Nanobody design against a DjlA N-terminal domain

A binder at this site has to cover hydrophobic side chains that lie among charged and polar ones. On the target, a co-chaperone DjlA N-terminal domain-containing protein from a Planctomycetaceae bacterium, a tryptophan, valines and isoleucines share a mostly helical surface with glutamates and arginines. Burying the greasy groups can also strip water from their charged neighbours. All structures and binding effects described here were inferred by computation, not observed in experiments.

Target sequence: MDKQQTVDYLVNIYAVIAADGEVERSETRVFEVIAREIGAGFFERKKAIEAYKESQATATLTGRWSEKVRNLEDMLFAAYCSGSLAPDEKEIIVTQARVLGIEKEQLTVIKTEAKQRFDALR

Starting nanobody sequence: QVKLEESGGGSVQAGGSLRLSCAASGHTIRYFGVGWFRQVPGKEREGVARIRAYDGTTWYADSVRDRFTISQDNAKNTVYLQMNSLKLEDTAIYYCTLGPPNPSGSWGTDDVWGQGTQVTVSS

Modelled complex:
């Protein structure tokens, strides 16, 4: 991913953790873990937060199908880590899946993997 | 990033067999369709075989049906193409590809491609 693709990726993660208006310290840690996993530096992380605060919207990802699917898995993982898959978080995830052209059956598989990833931490 | 690495290509006599491997790294293949294209120089790429990784459903080109078998090993994050009863016309560069789980429409919409492995069939 290039720098802008990395920023857009993180906008979508932040949108999930910020869905209920407040971002707690535990949610910030999840954001930073995901950012580190994708190789995002300090500037990409800061730019993503600023972009979300300005737009209050998810970003449209460009690039590889595999990166779009990974983004959606990370969004689901972040939602599970924030306590539960709240209605606002679910709406963001379903809307993003539609924008990305991800089919319902594929989304179900991604959700299962994100849940298993979350359960493995407990 | 998802990366694909093919291996197992080479030269073989007509009627022989080869097994290609495609190792994926950077992400699980479970969400995806994974498959093989081939290209003869000067011709368009042709879909050969594809597997939907989460349930094992397979698709084959008519030209290879009953001679080629696609399979997966999810523990190794790897897809295989067993090629039996090889013919001269099977000579091509074989590419592993990854994309949406269903091949609906075009197989050529996959956006992750390996570097390719040469298969040469001689008489």
């Amino acid at each position: 991913m290039d720098k802008q693709q990395t920023v857009d990726y993180l906008v979508n993660i932040y949108a999930v953790i910020a869905a209920d208006g407040e971002v707690e310290r535990s949610e910030t840690r999840v954001f930073e873990v995901i950012a580190r996993e994708i190789g995002a530096g300090f500037f990409e992380r800061k730019k993503a937060i600023e972009a979300y605060k300005e737009s209050q919207a998810t970003a449209t990802l460009t690039g590889r199908w595999s990166e779009k699917v990974r983004n959606l898995e990370d969004m689901l993982f972040a939602a599970y880590c924030s306590g539960s898959l709240a209605p606002d978080e679910k709406e963001i995830i379903v809307t993003q899946a539609r924008v990305l052209g991800i089919e319902k059956e594929q989304l179900t598989v991604i959700k299962t993997e994100a849940k298993q990833r979350f359960d493995a931490l407990r | 990033q998802v990366k694909l690495e093919e291996s197992g290509g080479g030269s073989v006599q007509a009627g022989g067999s080869l097994r290609l491997s495609c190792a994926a790294s950077g992400h699980t293949i479970r969400y995806f369709g994974v498959g093989w294209f081939r290209q003869v120089p000067g011709k368009e790429r042709e879909g050969v075989a594809r597997i939907r990784a989460y349930d094992g459903t397979t698709w084959y080109a008519d030209s290879v049906r009953d001679r080629f078998t696609i399979s997966q090993d999810n523990a190794k994050n790897t897809v295989y193409l067993q090629m039996n009863s090889l013919k001269l016309e099977d000579t091509a560069i074989y590419y592993c590809t990854l994309g949406p789980p269903n091949p609906s429409g075009s197989w050529g919409t996959d956006d992750v491609w390996g570097q390719g492995t040469q298969v040469t069939v001689s008489s």

Numbering runs sequentially along each chain and follows no antibody scheme. At the start, the nanobody's CDR1 residues His27, Arg30, Tyr31 and Phe32 lay across the target's helices, with Arg30 forming a salt bridge to target Glu113. Tyr54 in CDR2 met target Glu105 and Val109, while Pro100, Pro101 and Asp111 in CDR3 reached target Arg64, Trp65 and Gln106. Every swap was made in the nanobody, on the running best, which was initially this starting design.

1. Tyr54→Phe, in CDR2, left predicted affinity about the same. The tyrosine had rested against target Glu105 and Val109 without a hydrogen bond, so its hydroxyl may have contributed little in this setting. The phenylalanine could not be placed reliably, and the starting design remained the running best.

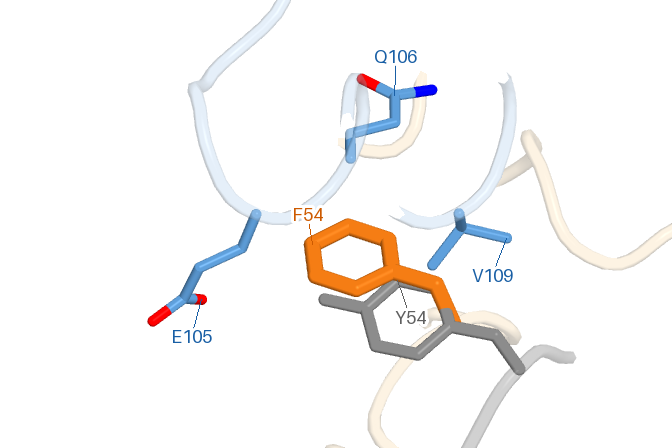
Tyr54→Phe beside target Glu105, Gln106 and Val109, with the old side chain in gray, the new one in orange and target residues in blue. In every panel, a dashed line is a polar contact in that particular model; only those that persist from model to model count as bonds in the text.

2. With His27→Trp in CDR1, the modelled interface neither improved nor deteriorated appreciably. Histidine had leaned on target Arg70 and hydrogen-bonded to Glu73. Tryptophan kept the Arg70 contact and reached Ser66 but lost the bond, plausibly an even trade of polar pairing for surface. His27 stayed.

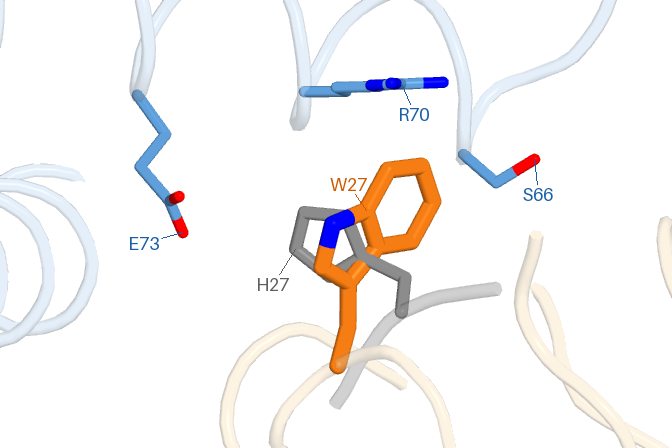
His27→Trp with target Ser66, Arg70 and Glu73.

3. Tyr54→Arg was predicted to diminish binding. A positive charge might seem a natural partner for target Glu105, but the tyrosine had also covered Val109, and the arginine had no dependable modelled position. A flexible, charged chain was probably a poor substitute for a flat ring, and the swap was dropped.

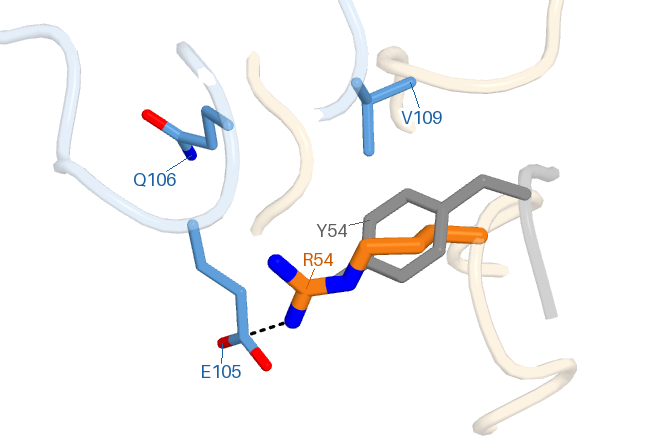
Tyr54→Arg with target Glu105, Gln106 and Val109.

4. Gly99→Tyr, in CDR3, was expected to hurt. The glycine had only grazed target Trp65, and no trustworthy placement emerged for the tyrosine. There may have been no room for a ring, or the loop may have needed glycine's backbone freedom. Gly99 was retained.

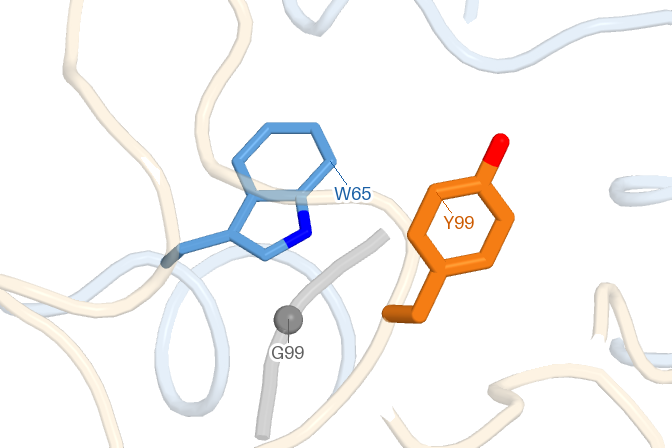
Gly99→Tyr next to target Trp65.

5. Tyr31→Phe in CDR1 and Ala53→Gly in CDR2 came together, and the modelled interface improved. Phe31 kept the tyrosine's contacts with target Val69, Glu73, Val109, Ile110 and Glu113, but lost the hydrogen bond to Glu73 and a backbone bond to Gln106. Position 53 made no lasting target contact before or after. A less polar ring may have suited the valines and isoleucine, or glycine may have relaxed CDR2; neither swap was tried alone. Both entered the running best, in which the nanobody's Tyr54 now hydrogen-bonded to target Glu103 and lay against Glu105 and Gln106.

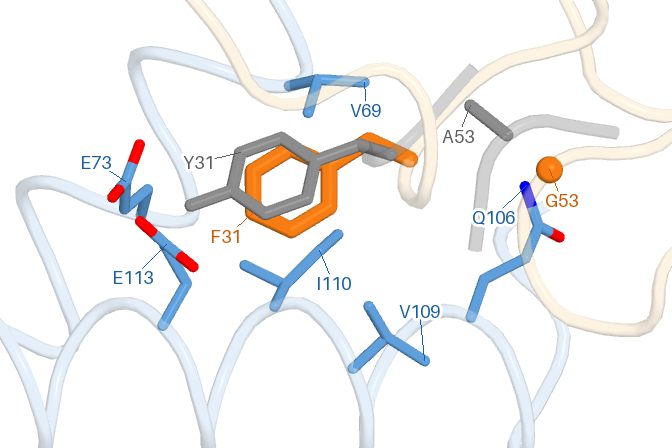
Tyr31→Phe and Ala53→Gly, with target Val69, Glu73, Gln106, Val109, Ile110 and Glu113.

6. Predicted affinity fell with Tyr54→Trp. The swap removed the phenol that had bonded to target Glu103 and touched Glu105 and Gln106, and the indole's position was uncertain. Tryptophan is wider and presents its hydrogen-bond donor at a different angle, so it may have fitted this edge of the site less well. Tyr54 stayed.

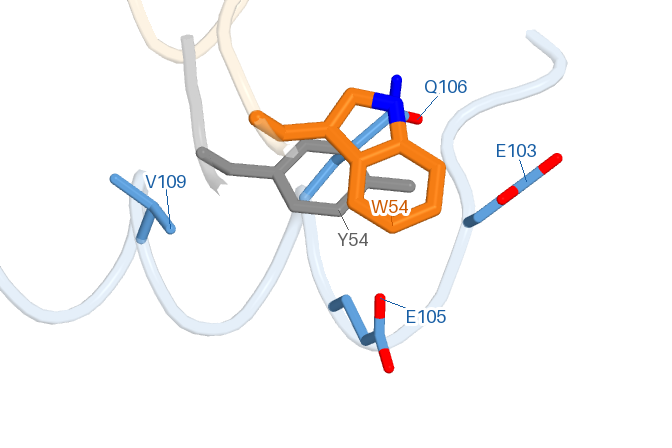
Tyr54→Trp with target Glu103, Glu105, Gln106 and Val109.

7. The design carrying Phe31→Asn was predicted to bind about as well as the running best. Of the ring's contacts with target Val69, Glu73, Val109, Ile110 and Glu113, asparagine kept only Val69, but it gained backbone hydrogen bonds to Trp65 and Gln106. These may have offset the lost surface, suggesting that a small neutral residue could serve here in a different way. Phe31 was kept.

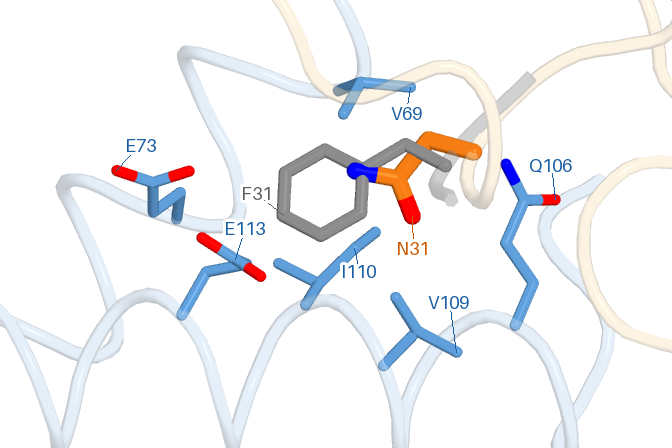
Phe31→Asn with target Val69, Glu73, Gln106, Val109, Ile110 and Glu113.

8. Tyr54→Arg, now in the Phe31 and Gly53 background, was predicted to diminish binding sharply. This time the departing tyrosine had a hydrogen bond to target Glu103 as well as contacts with Glu105 and Gln106, which might explain the larger cost. Despite the nearby glutamates, the arginine could not be located with any assurance, and it was discarded.

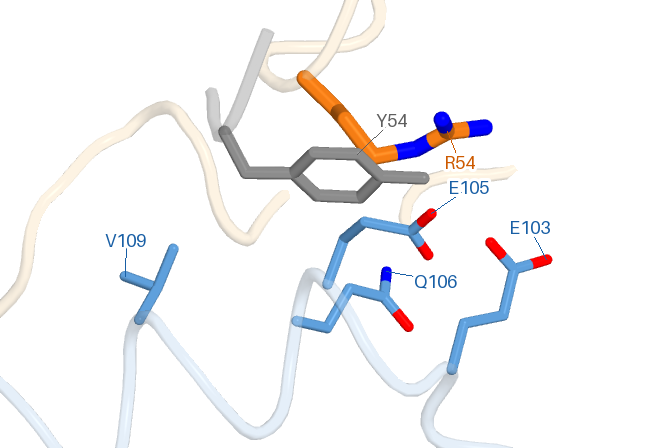
Tyr54→Arg with target Glu103, Glu105, Gln106 and Val109.

9. When Tyr54→Asn was made, the modelled interface deteriorated badly. Asparagine can form hydrogen bonds, but it was probably too short to reach target Glu103 and too small to cover Glu105 and Gln106 as the ring had. Its own contacts were unresolved, and the running best stood.

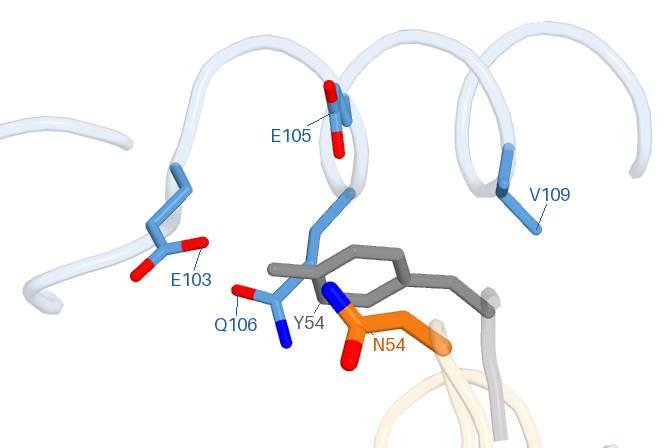
Tyr54→Asn with target Glu103, Glu105, Gln106 and Val109.

10. Tyr54→Phe combined with Pro100→Val in CDR3 gave a design predicted to bind far worse. Phenylalanine lacked the hydroxyl for the bond to target Glu103, and valine replaced a proline that had rested on target Trp65. Neither new residue was placed reliably, and this design alone could not divide the cost between them. Both swaps were dropped.

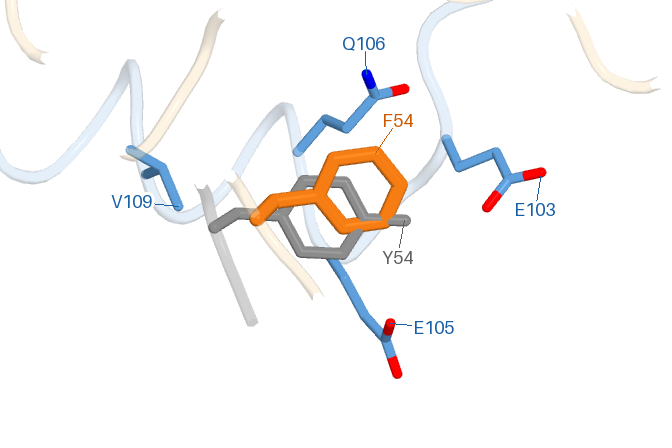
The Tyr54→Phe swap with target Glu103, Glu105, Gln106 and Val109.

11. Phe32→Ile, in CDR1, was expected to hurt a great deal. The phenyl ring had spanned target Trp65, Ser66 and Val69, whereas the isoleucine's placement was doubtful. Since both residues are hydrophobic, the loss suggested that shape mattered, with a short branched chain unable to stand in for a flat aromatic face. Phe32 stayed.

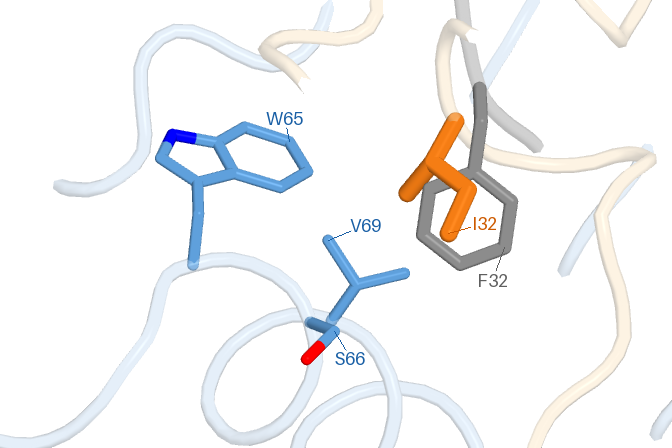
Phe32→Ile with target Trp65, Ser66 and Val69.

12. Pro100→Val on its own was predicted to bind worse. Proline rings sit well against aromatic faces such as that of target Trp65, and they also stiffen a loop; valine, whose position remained unclear, may have given up both advantages. The loss was smaller than in design 10, hinting that Tyr54→Phe had added to the cost there. Pro100 was retained.

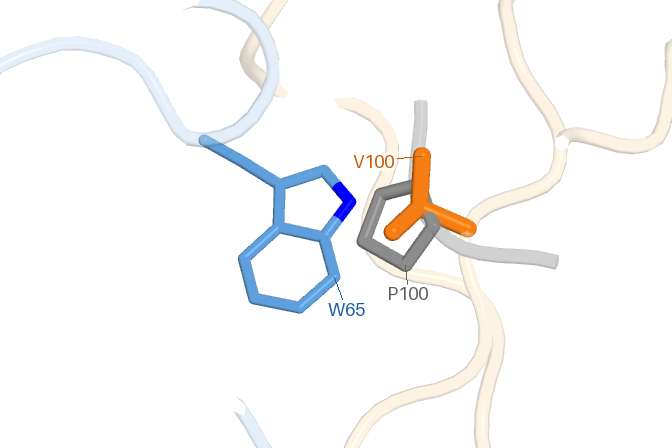
Pro100→Val next to target Trp65.

13. With Phe31→Trp, predicted affinity fell steeply. Phenylalanine had nestled among target Val69, Glu73, Val109, Ile110 and Glu113, but no credible arrangement emerged for the indole. Given that tyrosine and asparagine had both been accommodated, the likely explanation was too much bulk between the target's helices. The running best was unchanged.

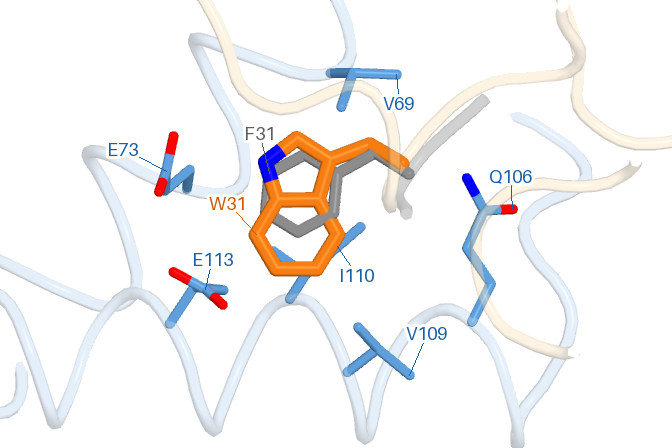
Phe31→Trp with target Val69, Glu73, Gln106, Val109, Ile110 and Glu113.

14. Pro101→Trp, in CDR3, was predicted to boost binding. The proline had touched target Trp65 and Gln106, and tryptophan kept those contacts while extending to Ile110, apparently covering hydrophobic surface beyond proline's reach. Elsewhere, the nanobody's Phe31 gained a backbone hydrogen bond to target Trp65, and its Tyr54 lost the bond to target Glu103. Trp101 joined the running best.

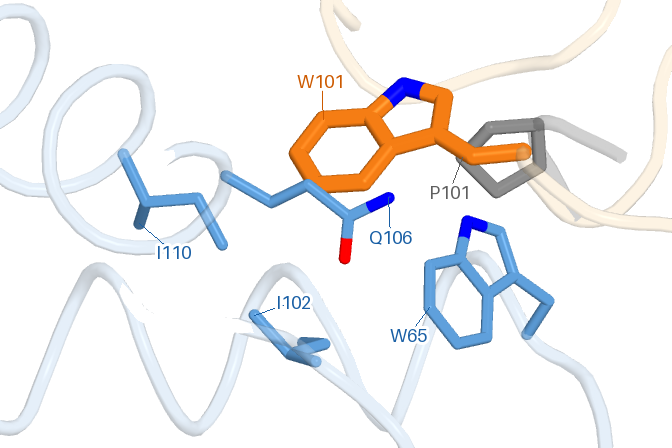
Pro101→Trp with target Trp65, Ile102, Gln106 and Ile110.

15. Tyr54→His made the modelled interface deteriorate severely. By now the tyrosine lay against target Glu105, Gln106 and Val109 with no bond to Glu103, so losing that bond could not be the cause. The histidine's placement was unreliable, but its smaller, more polar ring may have covered this surface poorly. Tyr54 was kept.

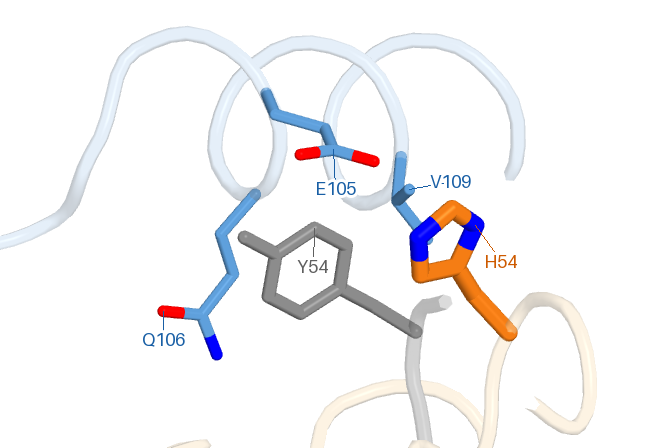
Tyr54→His with target Glu105, Gln106 and Val109.

16. The Phe31→Asp design was predicted to bind much worse and was set aside. Phenylalanine had contacted target Val69, Glu73, Val109, Ile110 and Glu113 and made a backbone bond to Trp65; aspartate had no well-defined position. Because the similarly sized asparagine had been tolerated in design 7, charge was the likelier cause, with a carboxylate brought near hydrophobic residues and the acids Glu73 and Glu113.

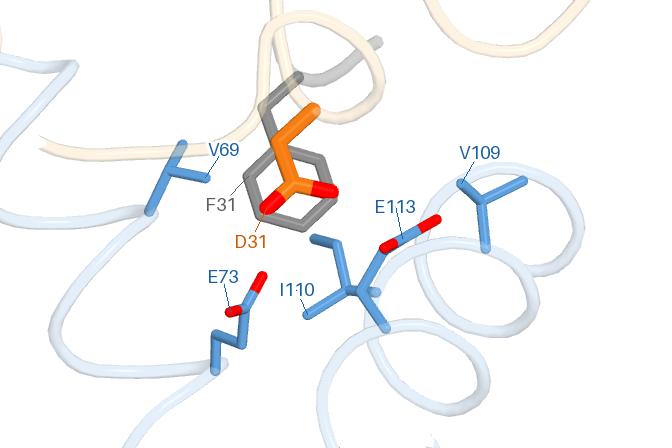
Phe31→Asp with target Val69, Glu73, Val109, Ile110 and Glu113.

17. Predicted affinity rose with Asp111→Glu in CDR3. Aspartate had touched target Arg64 and Trp65 and hydrogen-bonded to the backbone of Trp65 and Ser66, as well as to the Ser66 side chain. Glutamate preserved all of this and fitted more closely against Ser66. Its extra methylene may have let the carboxylate reach the same partners with less strain, and the swap was carried forward.

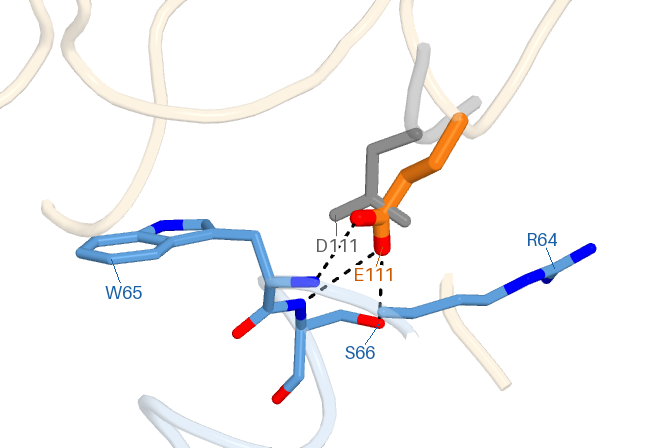
Asp111→Glu with target Arg64, Trp65 and Ser66.

18. Phe32→Tyr, in CDR1, was expected to help. Tyrosine met target Trp65, Ser66 and Val69 just as phenylalanine had, preserving the aromatic face that isoleucine lacked. No new hydrogen bond appeared for it, so the contacts did not explain the gain. This design became the running best.

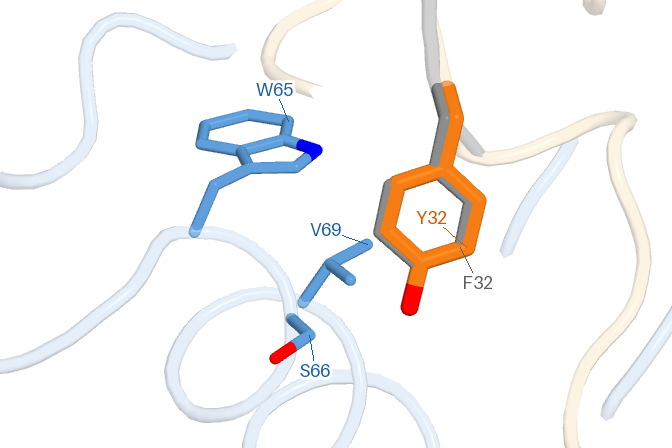
Phe32→Tyr with target Trp65, Ser66 and Val69.

Design 18 was the best overall, carrying Tyr31→Phe, Phe32→Tyr, Ala53→Gly, Pro101→Trp and Asp111→Glu. It was predicted to bind far better than the starting nanobody, and its interface was modelled with confidence. In that model the nanobody's Glu111 also formed a salt bridge with target Arg64, its Trp101 reached target Ile102, and its Tyr54 hydrogen-bonded to target Gln106.

Final nanobody sequence: QVKLEESGGGSVQAGGSLRLSCAASGHTIRFYGVGWFRQVPGKEREGVARIRGYDGTTWYADSVRDRFTISQDNAKNTVYLQMNSLKLEDTAIYYCTLGPWNPSGSWGTDEVWGQGTQVTVSS

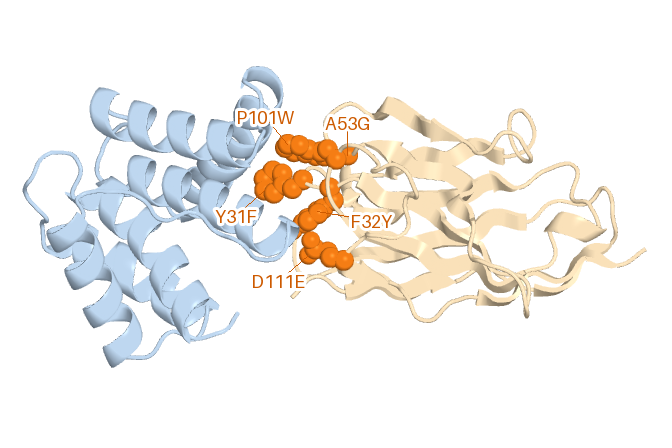
The whole final complex, with the target in pale blue, the nanobody in pale orange and the side chains that differ from the start as orange spheres.

For this target, the predictions favored rings of well-matched size over the hydrophobic centre of the site. At nanobody position 31 they favored phenylalanine against target Val69, Val109 and Ile110, although it arrived together with Gly53 and asparagine did about as well. Position 32 called for an aromatic ring, preferably tyrosine, beside target Trp65 and Val69. Position 101 had room for tryptophan, reaching from target Trp65 to Ile110, while its neighbours were best left as Gly99 and Pro100.

Around the rim, the predictions favored glutamate at nanobody position 111, facing target Arg64 and the backbone of Trp65 and Ser66, and tyrosine at 54, lying along target Glu105, Gln106 and Val109. Phenylalanine matched that tyrosine only in the starting background. The nanobody's His27 and Arg30 paired with target Glu73 and Glu113, though tryptophan served about equally at 27 and Arg30 was never varied. The predictions argued against tryptophan or a negative charge at 31, isoleucine at 32, tyrosine at 99, valine at 100, and arginine, asparagine, histidine or tryptophan at 54.